# A nanobody against a bacterial DUF1579 domain-containing protein

An arginine on a loop of the target, a bacterial DUF1579 domain-containing protein, stands out at this site: it lies among aspartates, beside strands that carry aromatic and aliphatic side chains. Nothing here is measured in a lab; the structures are computed, and each effect is judged from a prediction of the interface.

Target sequence: MNEHRRVKPEVGSRDFDFEFGEWEVQHRTKRADGTWLEFSGTSVTRPTMDGMGNVEENRFHKPGGVTRGLALRTYDAKADLWAIWWVDGRDPHAALDPPVKGRFVEGVGTFYADNIVDGKTIRTRYIWSKITARTARWEQALSMDAGATWDTNWIMEFRRQ

Starting nanobody: QVQLVEYGGGSVQAGGYLRLSCVASGSLLLLRIVGWYRQAPGKERELVASISLDGTTKYADSVKGRFTISRDNAKNTVYLQMNSLKPEDTAVYYCAAPDRFSPPKDYWGQGTQVTVSS

A model of the two together, with the target as the first chain:
């Protein structure tokens, strides 16, 4: 079979189009004592690979100065899945952890990764939600019990610049 | 959840040495890169040294050749060996690290005072 159209590369390829451009971001991260630290930042996302991927640069305005991170996202049309890797600007040559993977369903993006540390599985979950032309919400949670319970520990509230 | 606690601060004369320890509650393998920072009175906090999960180290120019960072994952501890201390090294020293799986989340210790007298 030699048809260039038998793959549907566009099914979820535009799922992150809402994020393209520049954003102000309000962050909340959970401290060990259960209280939340708030800080501001910015985010800029642009497409790559003709829309089959994108790169997001974050700047975090935290006590002690500005830090940076990159998210690289790629879409696999055959699997109908996105993968998301993170690069911390403080450790730019570190080997990358396995990506979170997932997709959007009815405007909500849900992504997972598992990592084994000291024989224990740590499951990470990202959720993108509440997406409009000018706002979005992202949150992360960790599970130490294979997804039975979740500890949300980081929330990003996006406002378009 | 990880908590970081610094030990080993104190007062020494110029030319002396100190060894700081940063002990993590929980596994040090939950932290990708651990840094030692310092803040002198009236100055901004600066990175002194860092060590990645794979053992790669980085140092501020002002401490190269005098300070050595190392990590012992079995003891959940990161060390800063400070040799040939100068009065300019006087500061509160903090250890800090991003969470490996939640990178924008940082853990900070309470700090330990290092005082180097002439």
């Amino acid at each position: 079979m030699n048809e260039h159209r038998r793959v549907k590369p566009e099914v979820g390829s535009r799922d992150f189009d809402f994020e393209f451009g520049e954003w102000e971001v309000q962050h909340r991260t959970k401290r060990a004592d259960g209280t939340w630290l708030e800080f501001s930042g910015t985010s800029v996302t642009r497409p790559t690979m003709d829309g089959m991927g994108n790169v997001e640069e974050n700047r975090f305005h935290k006590p002690g100065g500005v830090t940076r991170g990159l998210a690289l996202r790629t879409y696999d049309a055959k699997a109908d899945l996105w993968a998301i890797w993170w690069v911390d600007g403080r450790d730019p040559h570190a080997a990358l952890d396995p990506p979170v993977k997932g997709r959007f369903v009815e405007g909500v993006g849900t992504f997972y990764a598992d990592n084994i540390v000291d024989g224990k599985t740590i499951r990470t979950r990202y959720i993108w939600s509440k997406i409009t032309a000018r706002t979005a919400r992202w949150e992360q949670a960790l599970s130490m019990d294979a997804g039975a319970t979740w500890d949300t520990n980081w929330i990003m509230e996006f406002r378009r610049q | 959840q990880v908590q970081l606690v610094e030990y080993g601060g104190g007062s020494v004369q110029a030319g002396g040495y100190l060894r700081l320890s940063c002990v993590a509650s929980g596994s040090l393998l939950l932290l990708r890169i651990v840094g030692w920072y310092r803040q002198a009175p009236g100055k901004e906090r600066e990175l002194v040294a860092s060590i990645s999960l794979d053992g790669t180290t980085k140092y501020a120019d002002s401490v190269k050749g005098r300070f050595t960072i190392s990590r012992d994952n079995a003891k959940n501890t990161v060390y800063l060996q400070m040799n040939s201390l100068k009065p300019e090294d006087t500061a509160v020293y903090y250890c800090a690290a991003p969470d490996r799986f939640s990178p924008p989340k940082d853990y900070w210790g309470q700090g330990t005072q290092v005082t180097v007298s002439s």

Numbering runs sequentially along each chain, not by an antibody scheme. At the start, the nanobody's CDR3 meets target Arg90 through Pro98, Pro103 and Asp106, while CDR1 and CDR2 reach target Asp91. Each trial makes one or more swaps in the incumbent, the best nanobody so far, and is compared with it.

Trial 1. R32G in CDR1 and R100Y in CDR3 are predicted to weaken binding greatly. Each of these arginines forms a salt bridge with target Asp97, and Arg32 also hydrogen-bonds to the backbone of target Ala95. The variant has no reliable pose, plausibly because neither glycine nor tyrosine offers the aspartate a positive charge.

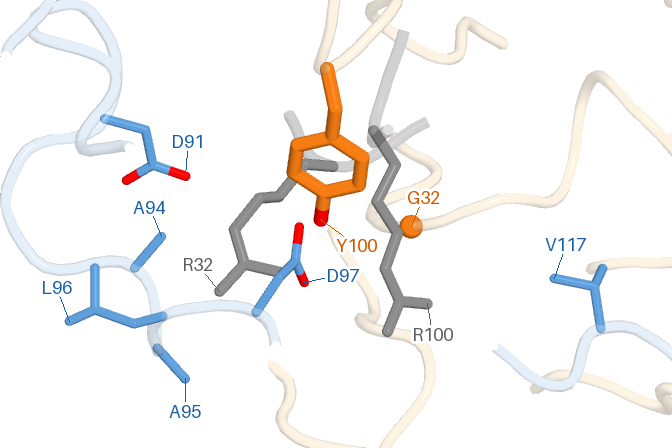
R32G and R100Y near target Asp91, Ala95 and Asp97, with old side chains gray, new ones orange and target residues blue. These views use one predicted model apiece and draw its polar contacts as dashes; a bond that most other predictions lack is treated as absent in the text.

Trial 2. With F101T and S102R in CDR3, predicted binding is sharply reduced. In the incumbent, Phe101 rests against target Asn115 and Val117, and Ser102 hydrogen-bonds to target Gln140. The variant cannot be placed with confidence. Threonine covers less surface than a ring and arginine needs more room than serine, so either could be responsible.

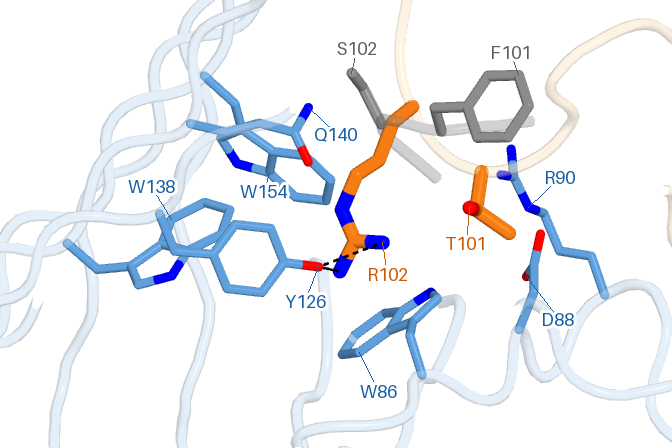
F101T and S102R near target Trp86, Arg90, Gln140 and Trp154.

Trial 3. S52H in CDR2 is expected to reduce affinity greatly. The small hydroxyl of Ser52 hydrogen-bonds to target Asp91, whereas histidine leaves the model without a dependable pose. The ring may be too bulky for this spot.

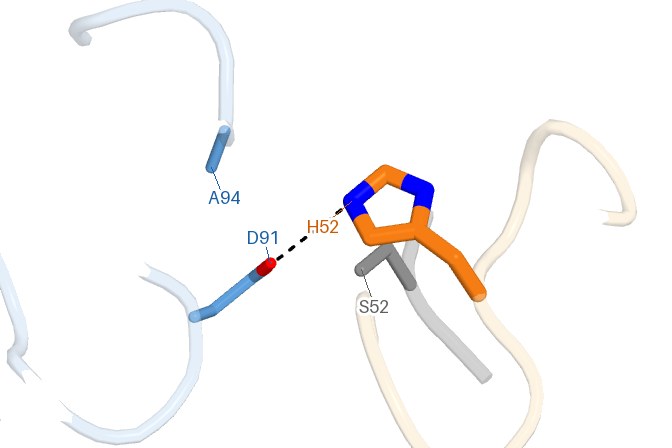
S52H near target Asp91 and Ala94.

Trial 4. D99A in CDR3 leaves predicted binding unchanged. Neither aspartate nor alanine makes lasting contact with the target, which fits the indifference to charge here. The incumbent keeps Asp99.

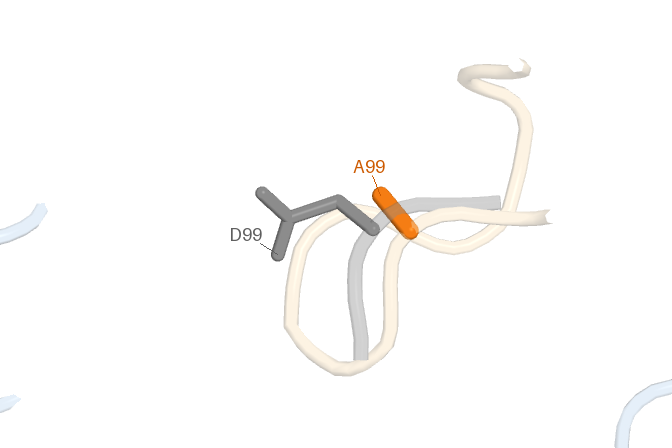
D99A, with no target residue close enough to draw.

Trial 5. R100A and F101V in CDR3 are predicted to weaken binding severely. Alanine cannot replace the salt bridge to target Asp97, and valine has less reach than phenylalanine toward target Asn115 and Val117. No convincing pose emerges, and the two effects cannot be separated.

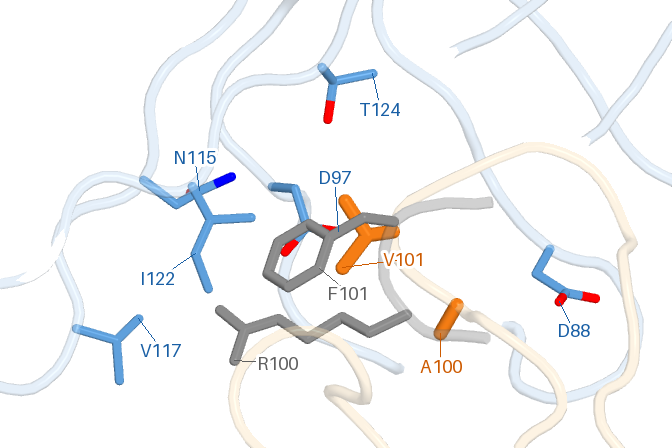
R100A and F101V near target Asp97, Asn115 and Val117.

Trial 6. With P103G and K105Q in CDR3, predicted binding is improved. Gly103 gives up proline's packing on target Trp86 but keeps the backbone hydrogen bond to target Arg90. Gln105 retains lysine's bond to the backbone of target Lys30 and adds one from its own backbone to Arg90. Nearby, binder Phe101 gains target Leu142 and Asn153, and binder Pro104 gains target Thr29, although Ser52 and Ser102 lose their hydrogen bonds. A neutral amide may suit these basic surroundings better than lysine does. Both swaps enter the incumbent.

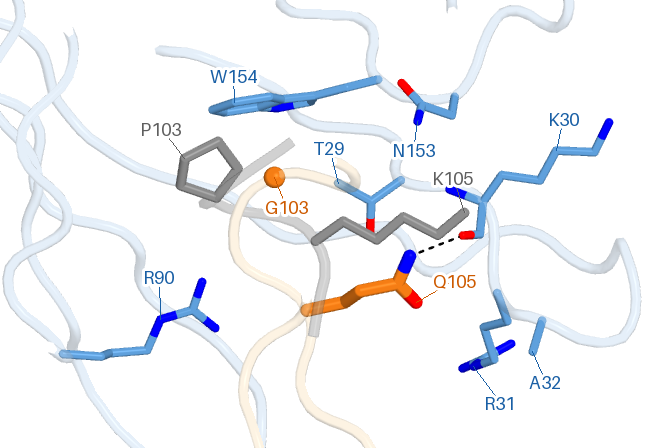
P103G and K105Q near target Thr29, Lys30, Arg90 and Trp154.

Trial 7. G103P restores the CDR3 proline, and predicted binding is unchanged. Proline lies against target Trp86 and Trp154, and binder Ser52 regains its bond, but backbone bonds from binder residues 101, 104 and 105 disappear. This variant differs from the start only by K105Q, which suggests that glutamine supplies most of the previous gain. The incumbent keeps Gly103.

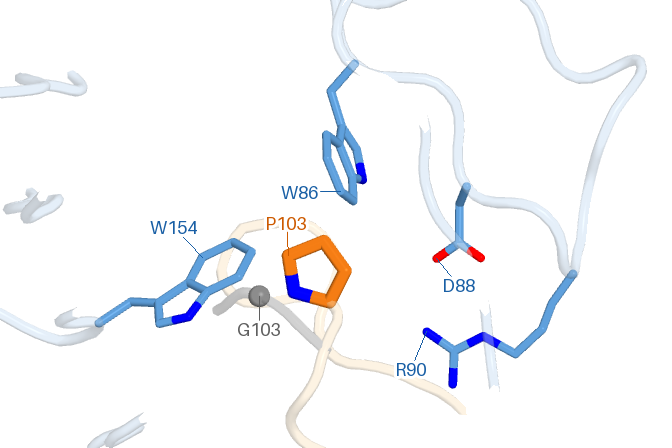
G103P near target Trp86, Arg90 and Trp154.

Trial 8. F101I and S102R in CDR3 are expected to reduce affinity steeply. Phe101 by now spans target Asn115, Val117, Ile122 and Leu142, while Ser102 only grazes the surface. The variant has no trustworthy pose. Keeping position 101 hydrophobic does not rescue the pairing with Arg102, but either the lost ring or the added bulk could be the cause.

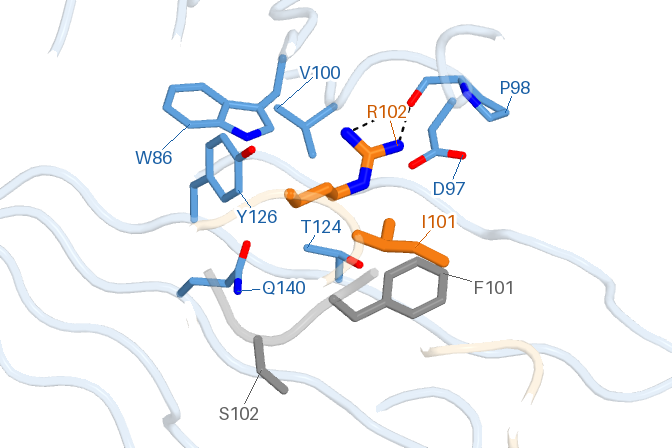
F101I and S102R near target Trp86, Asp97, Thr124 and Gln140.

Trial 9. L30F and I33P in CDR1 make no clear difference to predicted binding. Phe30 extends leucine's contact with target Val117 to Ile122 and Met144, and Pro33 sits against target Asp91 as isoleucine does. Meanwhile, binder Phe101 loses target Ile122, and binder Ser27 loses a hydrogen bond to target Asp118. Gains and losses may cancel, and the incumbent stays.

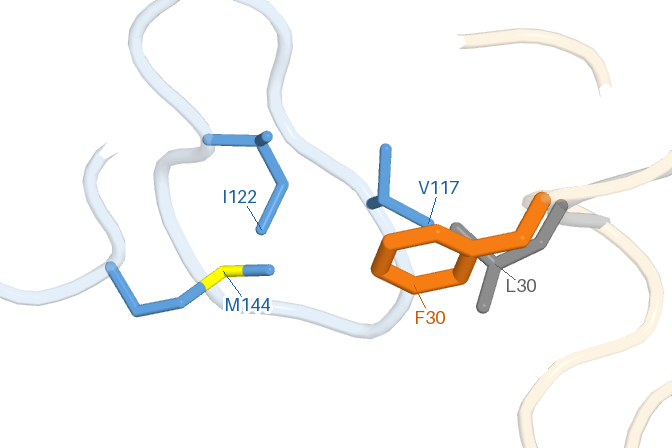
L30F near target Val117, Ile122 and Met144.

Trial 10. R32K and I33R in CDR1 are predicted to weaken binding. Lys32 preserves the salt bridge with target Asp97, and Arg33 trades packing on target Asp91 for a salt bridge with it. Binder Ser27 again loses its bond, but that is tolerated in trial 9. The contacts do not explain the decline: an added charge pair is no guarantee of gain.

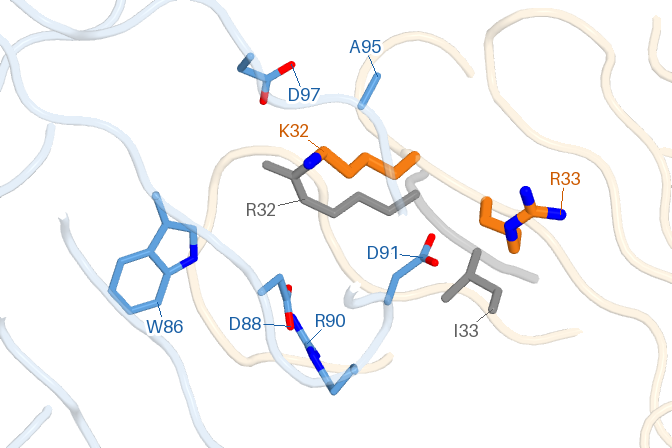
R32K and I33R near target Arg90, Asp91 and Asp97.

Trial 11. P98I in CDR3 is expected to enhance affinity. Both residues lean on target Arg90, so the contacts show no obvious reason. Isoleucine may cover the aliphatic stem of the arginine better, or free the backbone from proline's constraint. Ile98 is carried forward.

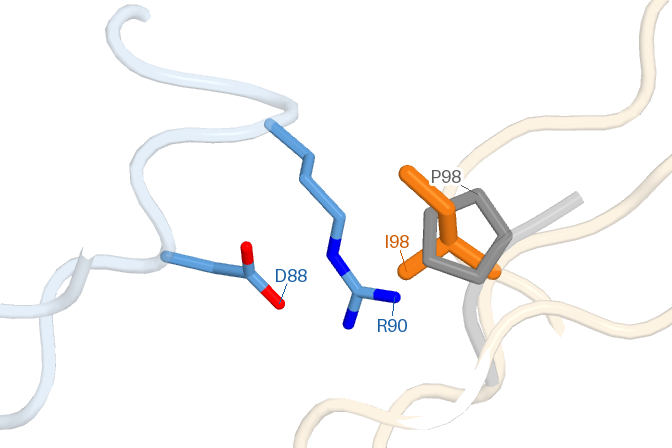
P98I near target Asp88 and Arg90.

Trial 12. F101T and P104A in CDR3 leave predicted binding greatly reduced. Phe101 lies on the patch around target Val117, and Pro104 nestles against target Thr29, Phe39, Phe60 and Trp154. Their smaller replacements merely brush target Gln140 and Lys62, respectively. The pose shifts, and binder Arg100 loses its salt bridge to target Asp97. The two rings probably help hold the loop in place, though their shares are unknown.

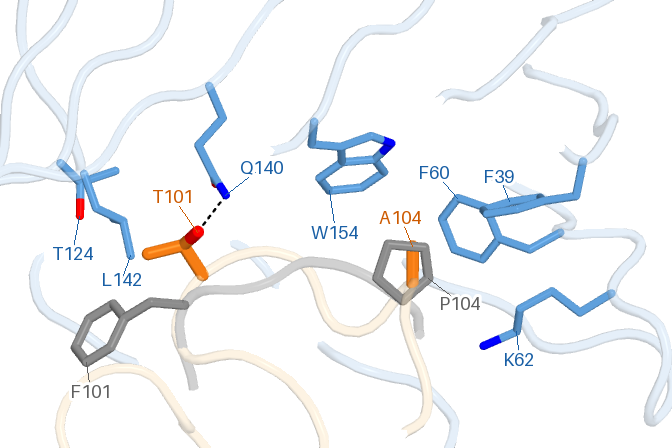
F101T and P104A near target Phe39, Phe60, Lys62, Gln140 and Trp154.

Trial 13. Predicted binding is reduced by I33L in CDR1 together with D106F in CDR3. Leu33 keeps the contact with target Asp91. Phe106 lies against target Arg90 but cannot form aspartate's salt bridges to it and to target Lys62. The lost charge is the likelier cause, although it is not tested alone.

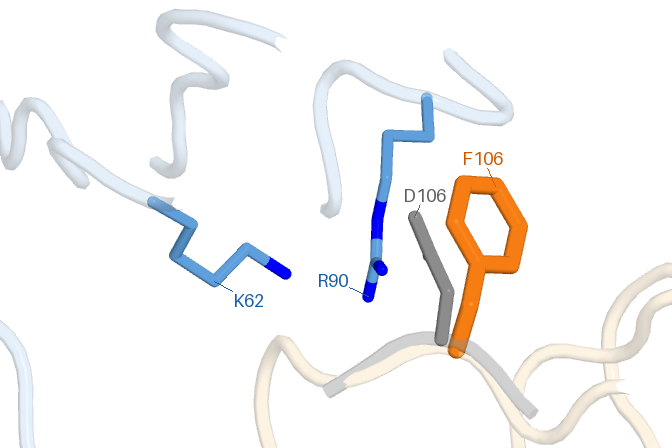
D106F near target Lys62 and Arg90.

Trial 14. G103N and Q105Y in CDR3 are predicted to weaken binding markedly. Asn103 keeps the backbone bond to target Arg90 and adds packing on target Thr29 and Trp154. Tyr105 settles against target Leu37 and Phe39, giving up glutamine's hydrogen bonds to Thr29 and Arg90. The new packing apparently does not make up for the disturbed polar network.

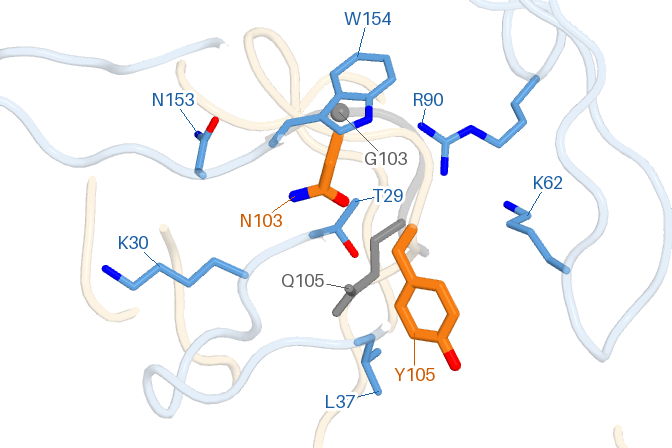
G103N and Q105Y near target Thr29, Leu37, Arg90 and Trp154.

Trial 15. D54E in CDR2 and S102G in CDR3 are predicted to strengthen binding. Asp54 has no stable contact, whereas Glu54 approaches the like charge of target Asp91, normally an unfavorable arrangement. Gly102, like serine, scarcely meets the target, and binder Ser27 gains packing on target Asp118. These contacts hardly account for the gain, though glycine may let CDR3 turn more easily. Both swaps join the incumbent.

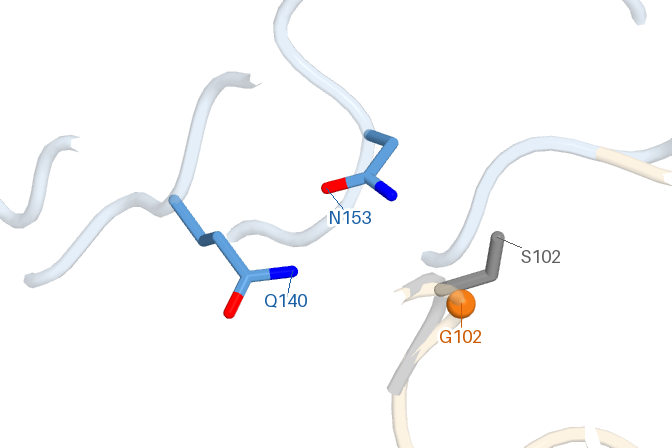
S102G near target Gln140 and Asn153.

Trial 16. With I98Q and Q105W in CDR3, predicted binding is greatly reduced. Gln98 still rests on target Arg90. Trp105 keeps hydrogen bonds to target Thr29 and Arg90 and packs against target Leu37, Phe39 and Lys62, but loses glutamine's bonds to the backbone of target Thr29 and Lys30. Binder Gln1 and Gln3 also lose contacts. As in trial 14, a large ring may displace this edge of the interface, but the polar swap at 98 could contribute.

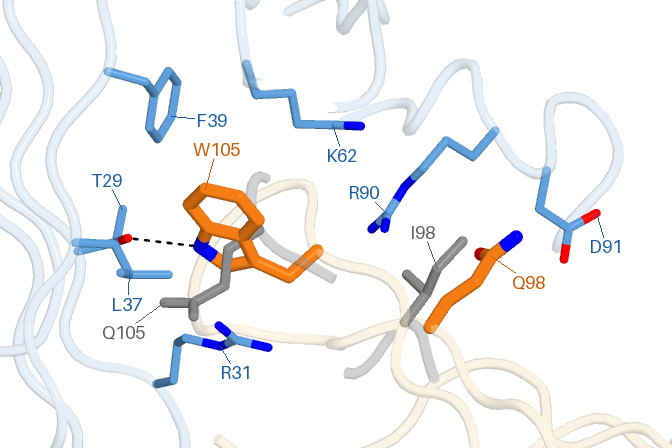
I98Q and Q105W near target Thr29, Leu37, Phe39, Lys62 and Arg90.

Trial 17. S27R and R32T in CDR1 are expected to reduce affinity. Ser27 hydrogen-bonds to target Asp118, whereas Arg27 only skims target Leu142. Thr32 loses the salt bridge to target Asp97, and binder Phe101 slips off target Val117. Losing the polar contacts with these aspartates plausibly loosens CDR1.

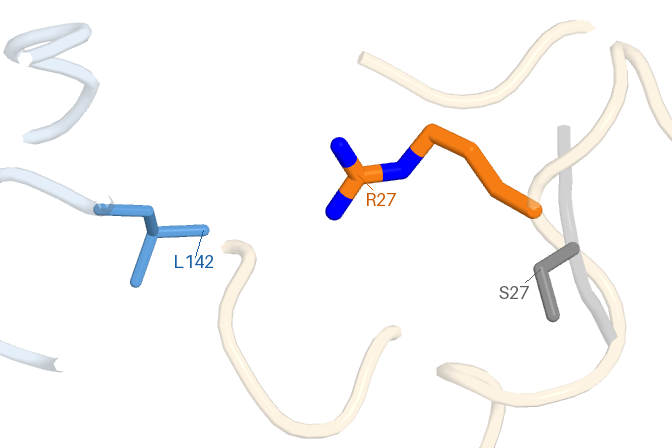
S27R near target Leu142, with the old binder laid onto the new pose.

The best design overall comes from trial 15 and carries D54E, P98I, S102G, P103G and K105Q. Its predicted binding is greatly improved over the start, and its interface is modelled with confidence.

Final nanobody: QVQLVEYGGGSVQAGGYLRLSCVASGSLLLLRIVGWYRQAPGKERELVASISLEGTTKYADSVKGRFTISRDNAKNTVYLQMNSLKPEDTAVYYCAAIDRFGGPQDYWGQGTQVTVSS

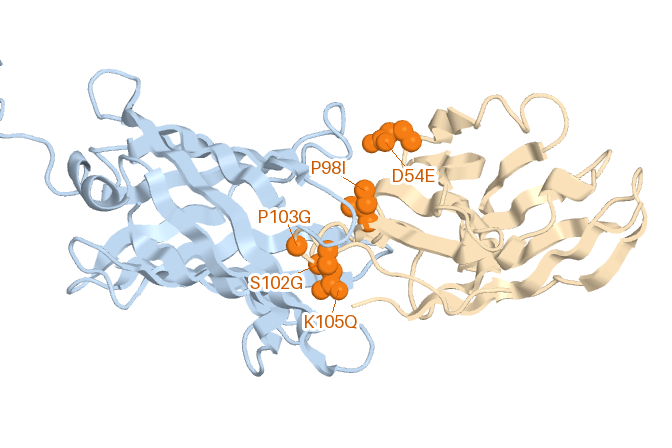
The final complex, with the target pale blue, the binder pale orange and side chains that differ from the start as orange spheres.

The predictions favor a binder that surrounds target Arg90 with an aliphatic side chain at 98, backbone hydrogen bonds from 103 to 105, and an aspartate at 106 that also reaches target Lys62. They favor arginines at 32 and 100 facing target Asp97, Phe101 on the patch around target Val117 and Leu142, and Pro104 among the target's aromatic rings. Position 105 does best with glutamine beside target Thr29 and Lys30, and small residues suit 27, 52 and 102. Position 99 accepts alanine, and 103 takes glycine or proline.

The predictions disfavor histidine at 52, arginine at 102, large aromatics at 105, smaller side chains at 101 or 104, and loss of charge at 32, 100 or 106. Apart from histidine at 52, these warnings come from paired swaps, so the blame on any one residue remains an inference.